# Fitting an antibody to the helices of an ANTAR domain protein

A helical surface poses a mixed chemical problem. Its leucines and methionines offer greasy patches to bury, but they lie among charged side chains and loops with exposed backbone, which need new partners when water is pushed aside. Here the surface belongs to an ANTAR domain-containing protein from Streptomyces, and the binder is an antibody Fv.

Target: MAEVAELRARNTQLGRALASRPVIDQARGMVMALAPCSSERAWDLLVDVSQRCNLKLRYVAAALVATTKGEVLPDQVQRELGRALRRLHTADRR

Starting design: VH: EVQLVQSGAEVKKPGASVKVSCKASGYNFTRFNTHWVRQAPGQGLEWIGYINLYFDLITYRRKFQGRVTMTADTSTSTVYMELSSLRSEDTAVYYCARFEIKAAHFSYWGQGTLVTVSS VL: DVQVTQSPSSLSASVGDRVTITCRSSQSVSKSNGGNSLSWYLHKPGKAPQLLIYEISTRASGVPDRFSGSGSGTDFTLTISSLQPEDFATYYCQQKDGGLITFGQGTKVEIK

Folding the sequences together gives this model.
């Protein structure tokens, strides 16, 4: 009973992640353009920002990508992204 | 229309510093990476680093770490690059350029600033 | 650190010639995550560099059809199908590796 429910929830999560890949991949590329990091480190940064802001990963990614069209990030997202980017840059130097 | 206009040519002695300006117009420069690239006589293009004001990010190529400082004045839409402890090999044309983060290329360049370091 | 090597370093050609310039990177360039990319520039003395090709094969606005880019992995090519008088210049490939930018050393295309 519990195993089947868990597997179904994971399949739903995987389906959503696959549908969101273009915007999340674009956001990872933008993070990598802003800081010298691997794509795996860029993914971890976006997840960390999502968790710290209590916002869905696809929302954070979409907000970042929208800045290429002149839109402004929500204040909390801009602050957390900036903080995370600065930490990531320092870590990659070491 | 997007433009990057740089300050005029400079002649410096070894050991001095130079500060080159790059005035942006036609876009919100705080939302783009502004990079600096130089070309010494007879040499190729050499990347120096960038500044991003939206996230307060500055990155310098390791070779220039400790000698280069990039700053900006948002009231005049101007980015500055200062290079200290000048040597004769720092003689070059210095360019500022706007980086297109999504497409990963330089779409707009300043006209270049010749810096000559001679005794 | 990513290293980018162009070949040849120079070449002589006539108007109408097909010209091929190669760029080899020490690290693979992938479009799948948007993190790494390769671009080509034309540079003439006294002028700012001019973008020709970005994202390996996309021509920039206003760039003639005779310019094309191709390649994958670590090996990339700029082709000029029929060289014109205005094409005598130095050409650079540029790779982005995360936040770091690396230019090839340049290829000078001279009139024969």
């Amino acid at each position: 009973m519990a195993e089947v429910a868990e597997l179904r929830a994971r399949n739903t999560q995987l389906g959503r992640a696959l549908a969101s890949r273009p915007v999340i991949d674009q956001a990872r590329g933008m993070v990598m353009a802003l800081a010298p990091c691997s794509s795996e480190r860029a993914w971890d940064l976006l997840v960390d920002v999502s968790q710290r802001c209590n916002l869905k990963l696809r929302y954070v990614a979409a907000a970042l990508v929208a800045t290429t069209k002149g839109e402004v990030l929500p204040d909390q997202v801009q602050r957390e992204l900036g903080r995370a980017l600065r930490r990531l840059h320092t870590a990659d130097r070491r | 229309e997007v433009q990057l206009v740089q300050s005029g040519a400079e002649v410096k002695k070894p050991g001095a510093s130079v500060k080159v300006s790059c005035k942006a117009s036609g876009y919100n420069f705080t939302r783009f990476n502004t990079h600096w690239v130089r070309q010494a006589p007879g040499q190729g293009l050499e990347w120096i680093g960038y500044i991003n004001l939206y996230f307060d990010l500055i990155t310098y190529r390791r070779k220039f770490q400790g000698r280069v400082t990039m700053t900006a004045d948002t009231s005049t839409s101007t980015v500055y690059m200062e290079l200290s402890s000048l040597r004769s090999e720092d003689t070059a044309v210095y360019y500022c350029a706007r980086f297109e983060i999504k497409a990963a290329h330089f779409s707009y360049w300043g006209q270049g600033t010749l810096v000559t370091v001679s005794s | 650190d990513v290293q980018v090597t162009q070949s040849p370093s120079s070449l002589s050609a006539s108007v109408g010639d097909r010209v091929t310039i190669t760029c080899r990177s020490s690290q693979s360039v992938s479009k799948s995550n948007g993190g790494n990319s390769l671009s080509w520039y034309l540079h003439k003395p006294g002028k700012a560099p001019q973008l020709l090709i970005y994202e390996i094969s996309t021509r920039a606005s206003g760039v003639p059809d005779r310019f094309s880019g191709s390649g994958s992995g670590t090996d990339f090519t700029l082709t000029i199908s029929s060289l014109q008088p205005e094409d005598f210049a130095t050409y650079y490939c540029q790779q982005k590796d995360g936040g770091l930018i690396t230019f090839g050393q340049g290829t000078k295309v001279e009139i024969k």

All structures and effects below come from computational modelling and have not been checked by experiment. Each mutant is built on, and compared with, the best design so far, called the reference. Antibody residues are marked VH or VL and numbered sequentially along each chain; unmarked residues are the target's.

## 1. What does leucine in place of VH Tyr50 do, with phenylalanine in place of VL Gly99?

Prediction: The pair is deleterious. In the reference, VH Tyr50 hydrogen-bonds to the backbone of Leu34, and VL Gly99 makes a backbone-to-backbone hydrogen bond with Met32. Leucine lacks tyrosine's hydroxyl, and phenylalanine may crowd the close backbone approach. The mutant cannot be placed reliably on the target, so both explanations are inferences.

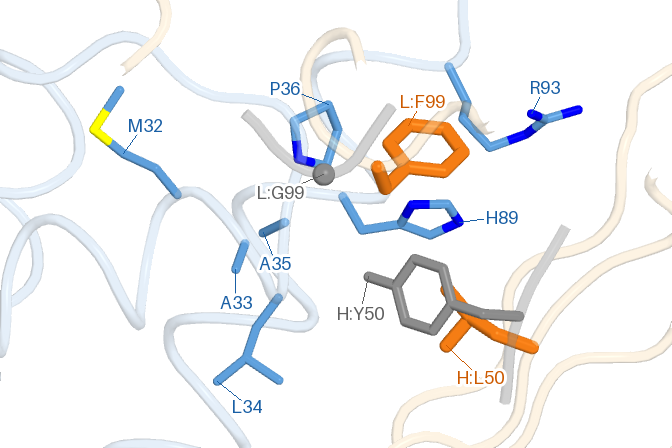
Leucine at VH 50 and phenylalanine at VL 99 near Met32 and Leu34, with old side chains gray, new ones orange and target residues blue. Throughout, dashed lines are the polar contacts of just the one model drawn; some don't hold up in repeat predictions, and the text doesn't count them.

## 2. How about tryptophan in place of VH Leu57 and asparagine in place of VH Thr59?

Prediction: Together they are damaging. VH Leu57, in CDR-H2, rests against Leu34, Leu85 and Arg86, while VH Thr59 hydrogen-bonds to His89. Tryptophan may be too bulky, or asparagine may miss the histidine, but no dependable structure emerges to test either idea.

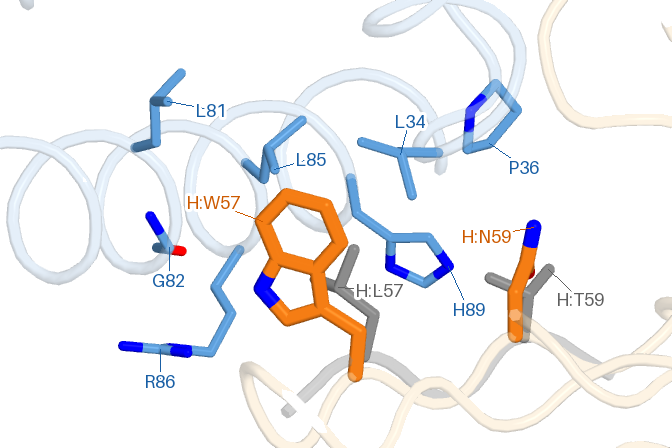
Tryptophan at VH 57 and asparagine at VH 59, overlaid on the reference pose near Leu85, Arg86 and His89.

## 3. What follows from histidine in place of VH Tyr54 and glycine in place of VH Leu57?

Prediction: The effect is deleterious. VH Tyr54 lies against Leu73 and Gln78 and hydrogen-bonds to the Leu73 backbone. Histidine has a shorter reach, and glycine removes the VH Leu57 side chain altogether. Either could loosen CDR-H2, though the mutant's position is uncertain.

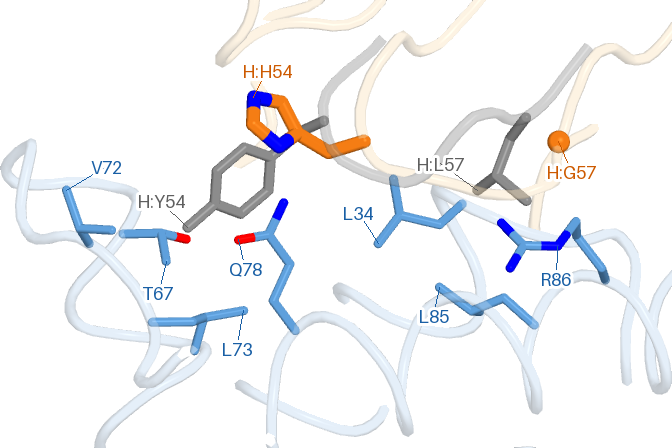
Histidine at VH 54 and glycine at VH 57, overlaid on the reference pose near Leu73, Gln78 and Leu85.

## 4. What about histidine in place of VH Tyr50 and glycine in place of VH Tyr54?

Prediction: This mutant is damaging, and the starting design remains the reference. Both tyrosines offer a hydroxyl to target backbone, at Leu34 and Leu73 respectively. Losing those anchors is a plausible cause, although the complex is too uncertain to inspect.

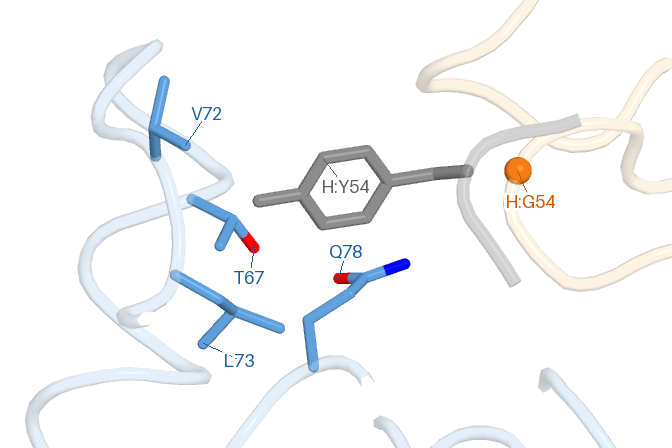
Glycine at VH 54, with Val72, Leu73 and Gln78.

## 5. What happens with leucine in place of VL Lys96 and serine in place of VL Gly98?

Prediction: The pair is strongly advantageous and enters the reference. Leucine keeps the contact that VL Lys96 makes with Ala33, probably suiting that methyl group better than a charged residue does. VL Gly98 only skims the target, whereas serine sits against Pro36 and hydrogen-bonds to the Cys37 backbone. Either CDR-L3 mutation, or both, could supply the gain.

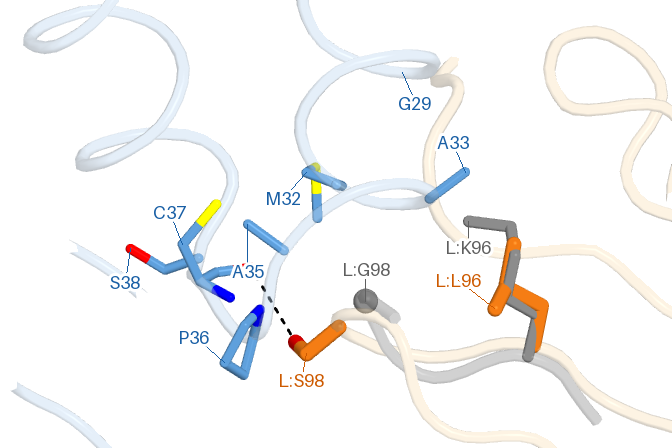
Leucine at VL 96 and serine at VL 98, with Ala33, Pro36 and Cys37.

## 6. How do phenylalanine in place of VH Asn52 and histidine in place of VL Gly35 fare?

Prediction: The combination is beneficial, and both are carried forward. VH Asn52 hardly reaches Leu34, but phenylalanine packs against it, a natural pairing of nonpolar groups. VL 35 stays peripheral, brushing Gln26 instead of Gly29. Nearby, VH Phe55 gains contact with Gln78, and VH Thr59 takes over from VH Leu57 in packing against His89. The new ring is the more obvious explanation, but it is not tested alone.

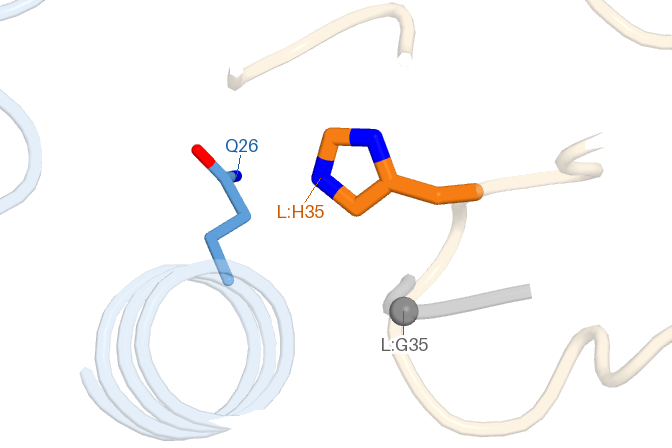
Histidine at VL 35 near Gln26, with the previous binder overlaid on the new pose.

## 7. What comes of methionine in place of VH Phe52 and glutamine in place of VH Asp56?

Prediction: The result is severely deleterious, with no convincing bound arrangement. Flexible methionine may cover Leu34 less well than the flat ring does. VH Asp56 only grazes Arg86, though its replacement could also contribute.

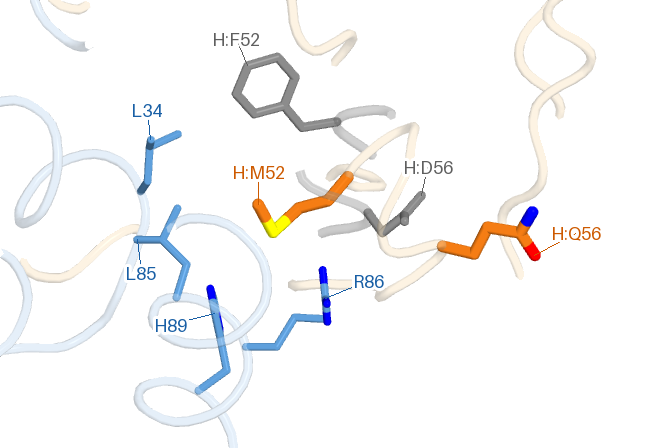
Methionine at VH 52 and glutamine at VH 56, overlaid on the reference pose near Leu34 and Arg86.

## 8. What is the effect of leucine in place of VH Arg31 and tryptophan in place of VH Asp56?

Prediction: It is about neutral, so the reference stands. VH Arg31, in CDR-H1, hydrogen-bonds to the Glu71 backbone and leans on Val72. Leucine gives up the bond but contacts both Gly70 and Val72. Tryptophan, like aspartate, scarcely meets Arg86. Elsewhere, VH Lys102 gains a hydrogen bond to Gln26 while VH Thr59 loses its packing against His89, so gains and losses may cancel.

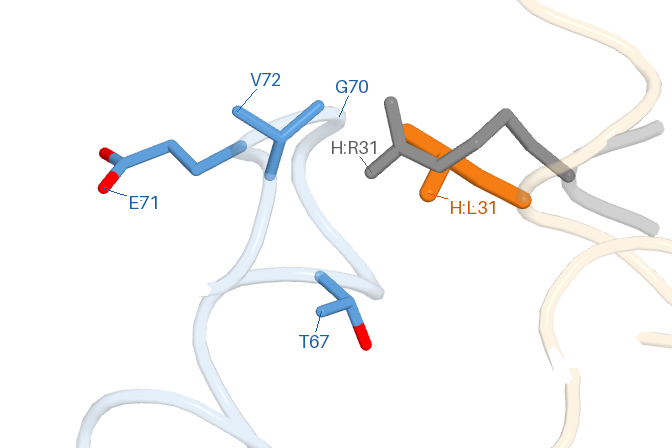
Leucine at VH 31, with Gly70, Glu71 and Val72.

## 9. How about tryptophan in place of VH Asn33 and asparagine in place of VH Leu57?

Prediction: This pairing is highly damaging. VH Asn33 sits at the fringe of Leu34, where an indole may not fit. Asparagine at VH 57 would bring a polar amide up to Leu34 and Leu85. Without a trustworthy structure, both readings remain tentative.

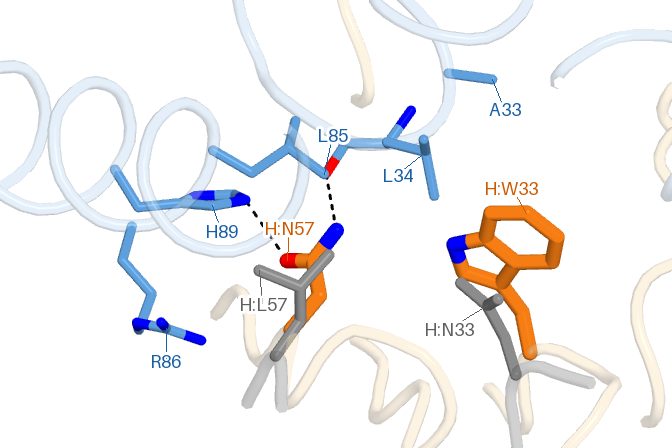
Tryptophan at VH 33 and asparagine at VH 57, with Leu34, Leu85 and Arg86.

## 10. What does glycine in place of VH Leu57 do alone?

Prediction: It is strongly deleterious. Glycine has no side chain to lay against Leu34, Leu85 and Arg86, and it may make the loop more flexible. No clear binding mode remains. This single mutation shows that the leucine matters in the model, and suggests that its loss also hurts mutants 2, 3 and 9.

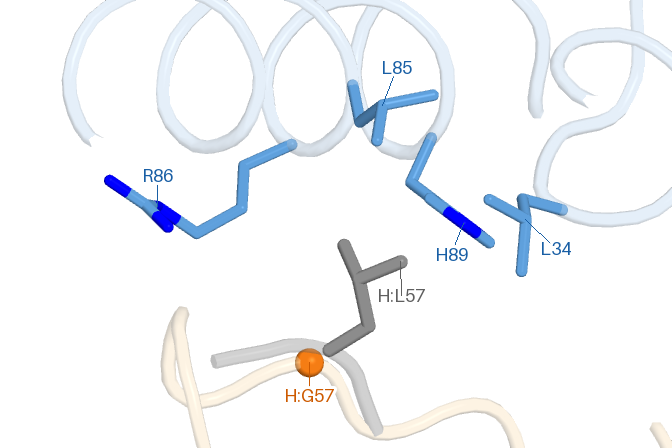
Glycine at VH 57, overlaid on the reference pose near Leu34, Leu85 and Arg86.

## 11. What about asparagine in place of VH Arg31 and isoleucine in place of VL Gly99?

Prediction: The two are very damaging together, leaving the antibody's placement unresolved. Asparagine may fall short of Glu71, but mutant 8 gives up that bond at no net cost. Suspicion therefore leans toward VL 99, where branched isoleucine could obstruct the backbone bond to Met32.

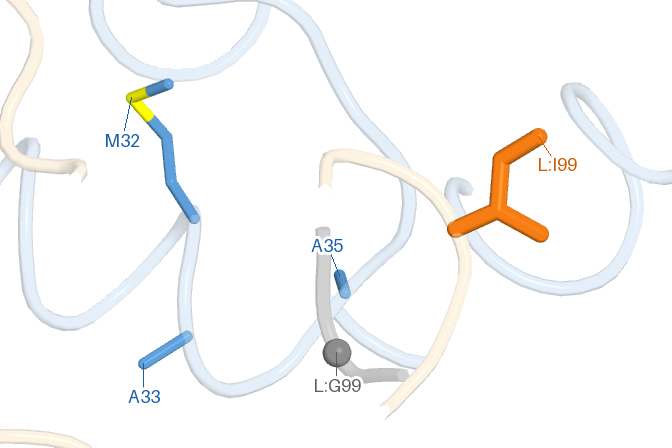
Isoleucine at VL 99, overlaid on the reference pose near Met32, Ala33 and Ala35.

## 12. What happens with tyrosine in place of VH Asn33 and proline in place of VH Phe55?

Prediction: The outcome is severely deleterious. VH Phe55 nestles among Leu34, Leu64, Leu73, Gln78, Leu81, Gly82 and Leu85, and its backbone hydrogen-bonds to Arg86. Proline would probably leave this hydrophobic pocket unfilled and distort the loop, while tyrosine at VH 33 may add crowding. The model offers no credible complex to confirm either.

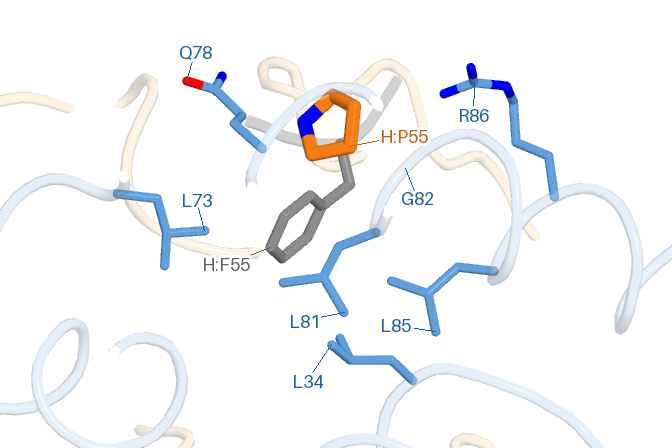
Proline at VH 55, overlaid on the reference pose among Leu34, Leu73, Leu81 and Leu85.

## 13. How do tyrosine in place of VH Arg31 and arginine in place of VH Asp56 fare?

Prediction: The mutant is damaging. Tyrosine keeps the Val72 contact but loses the bond to Glu71. The new arginine presses against Arg86, where like charges probably repel. Added contacts from VH Lys102 to Gln26 and VL Asn33 to Asp25 do not compensate.

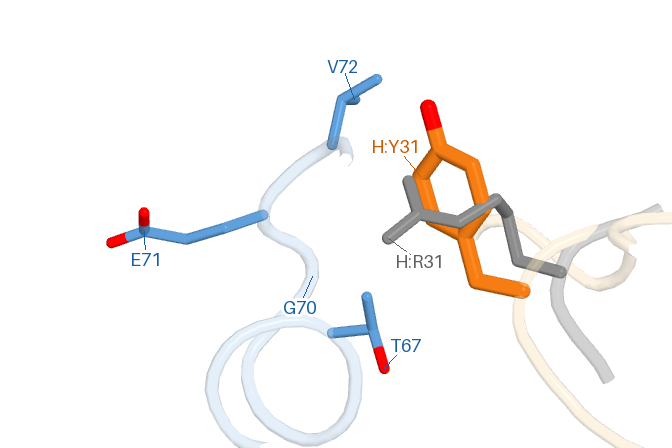
Tyrosine at VH 31, with Gly70, Glu71 and Val72.

## 14. What does proline in place of VH Asn33 do?

Prediction: Proline is advantageous and joins the reference. Like asparagine, it makes only glancing contact with Leu34, and VH Leu57 actually loses its packing against that residue. The contacts do not explain the gain; a stiffer CDR-H1 is one possibility.

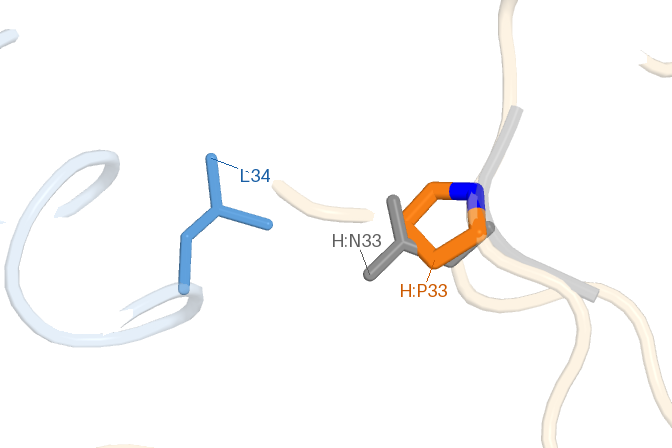
Proline at VH 33 beside Leu34.

## 15. What follows from glutamate in place of VH Tyr54?

Prediction: The mutation is deleterious and is not kept. The backbone at VH 54 still hydrogen-bonds to Gln78, but the bond to Leu73 and the ring's packing against Leu73 and Gln78 disappear. VH Arg31 also shifts its bond from Glu71 to Gly70, and VH Lys102 meets Gln26. A carboxylate seems a poor substitute for a ring that both covers nonpolar surface and reaches backbone.

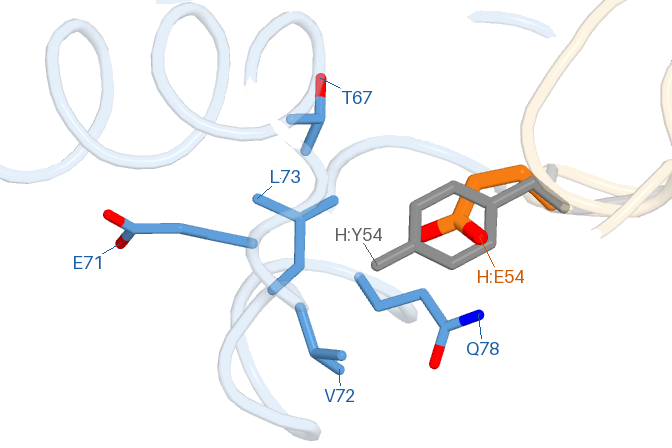
Glutamate at VH 54, with Val72, Leu73 and Gln78.

## What this target wants from a binder

Mutant 14 is the best of the series, predicted to be far better than the start. It carries VH Pro33 and VH Phe52, along with VL His35, VL Leu96 and VL Ser98.

Final design: VH: EVQLVQSGAEVKKPGASVKVSCKASGYNFTRFPTHWVRQAPGQGLEWIGYIFLYFDLITYRRKFQGRVTMTADTSTSTVYMELSSLRSEDTAVYYCARFEIKAAHFSYWGQGTLVTVSS VL: DVQVTQSPSSLSASVGDRVTITCRSSQSVSKSNGHNSLSWYLHKPGKAPQLLIYEISTRASGVPDRFSGSGSGTDFTLTISSLQPEDFATYYCQQLDSGLITFGQGTKVEIK

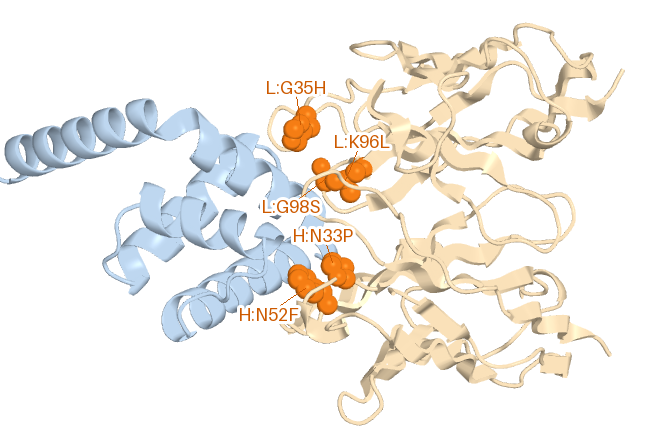
The final complex, with the target pale blue, the binder pale orange and side chains that differ from the start as orange spheres.

The predictions favor a hydrophobic core built on CDR-H2: aromatic VH Phe55 in the leucine-lined pocket, VH Phe52 on Leu34, and aliphatic VH Leu57 against Leu85 and Arg86. VH Ile101 extends the cover over Met30 and Leu34, while VL Leu96 meets Ala33 and small VL Ser98 meets Pro36.

Around that core, they favor hydrogen bonds to target backbone, from tyrosines at VH 50 and VH 54 and from glycine at VL 99, with VH Thr59 engaging His89. Proline suits VH 33, and VH 31 and VH 56 allow some variation.

The clearest things to avoid are stripping the side chain from VH 57 and trading the VH 54 ring for an acid. Paired mutations also argue, less firmly, against bulk at VL 99 or VH 33, proline at VH 55, and a positive charge facing Arg86.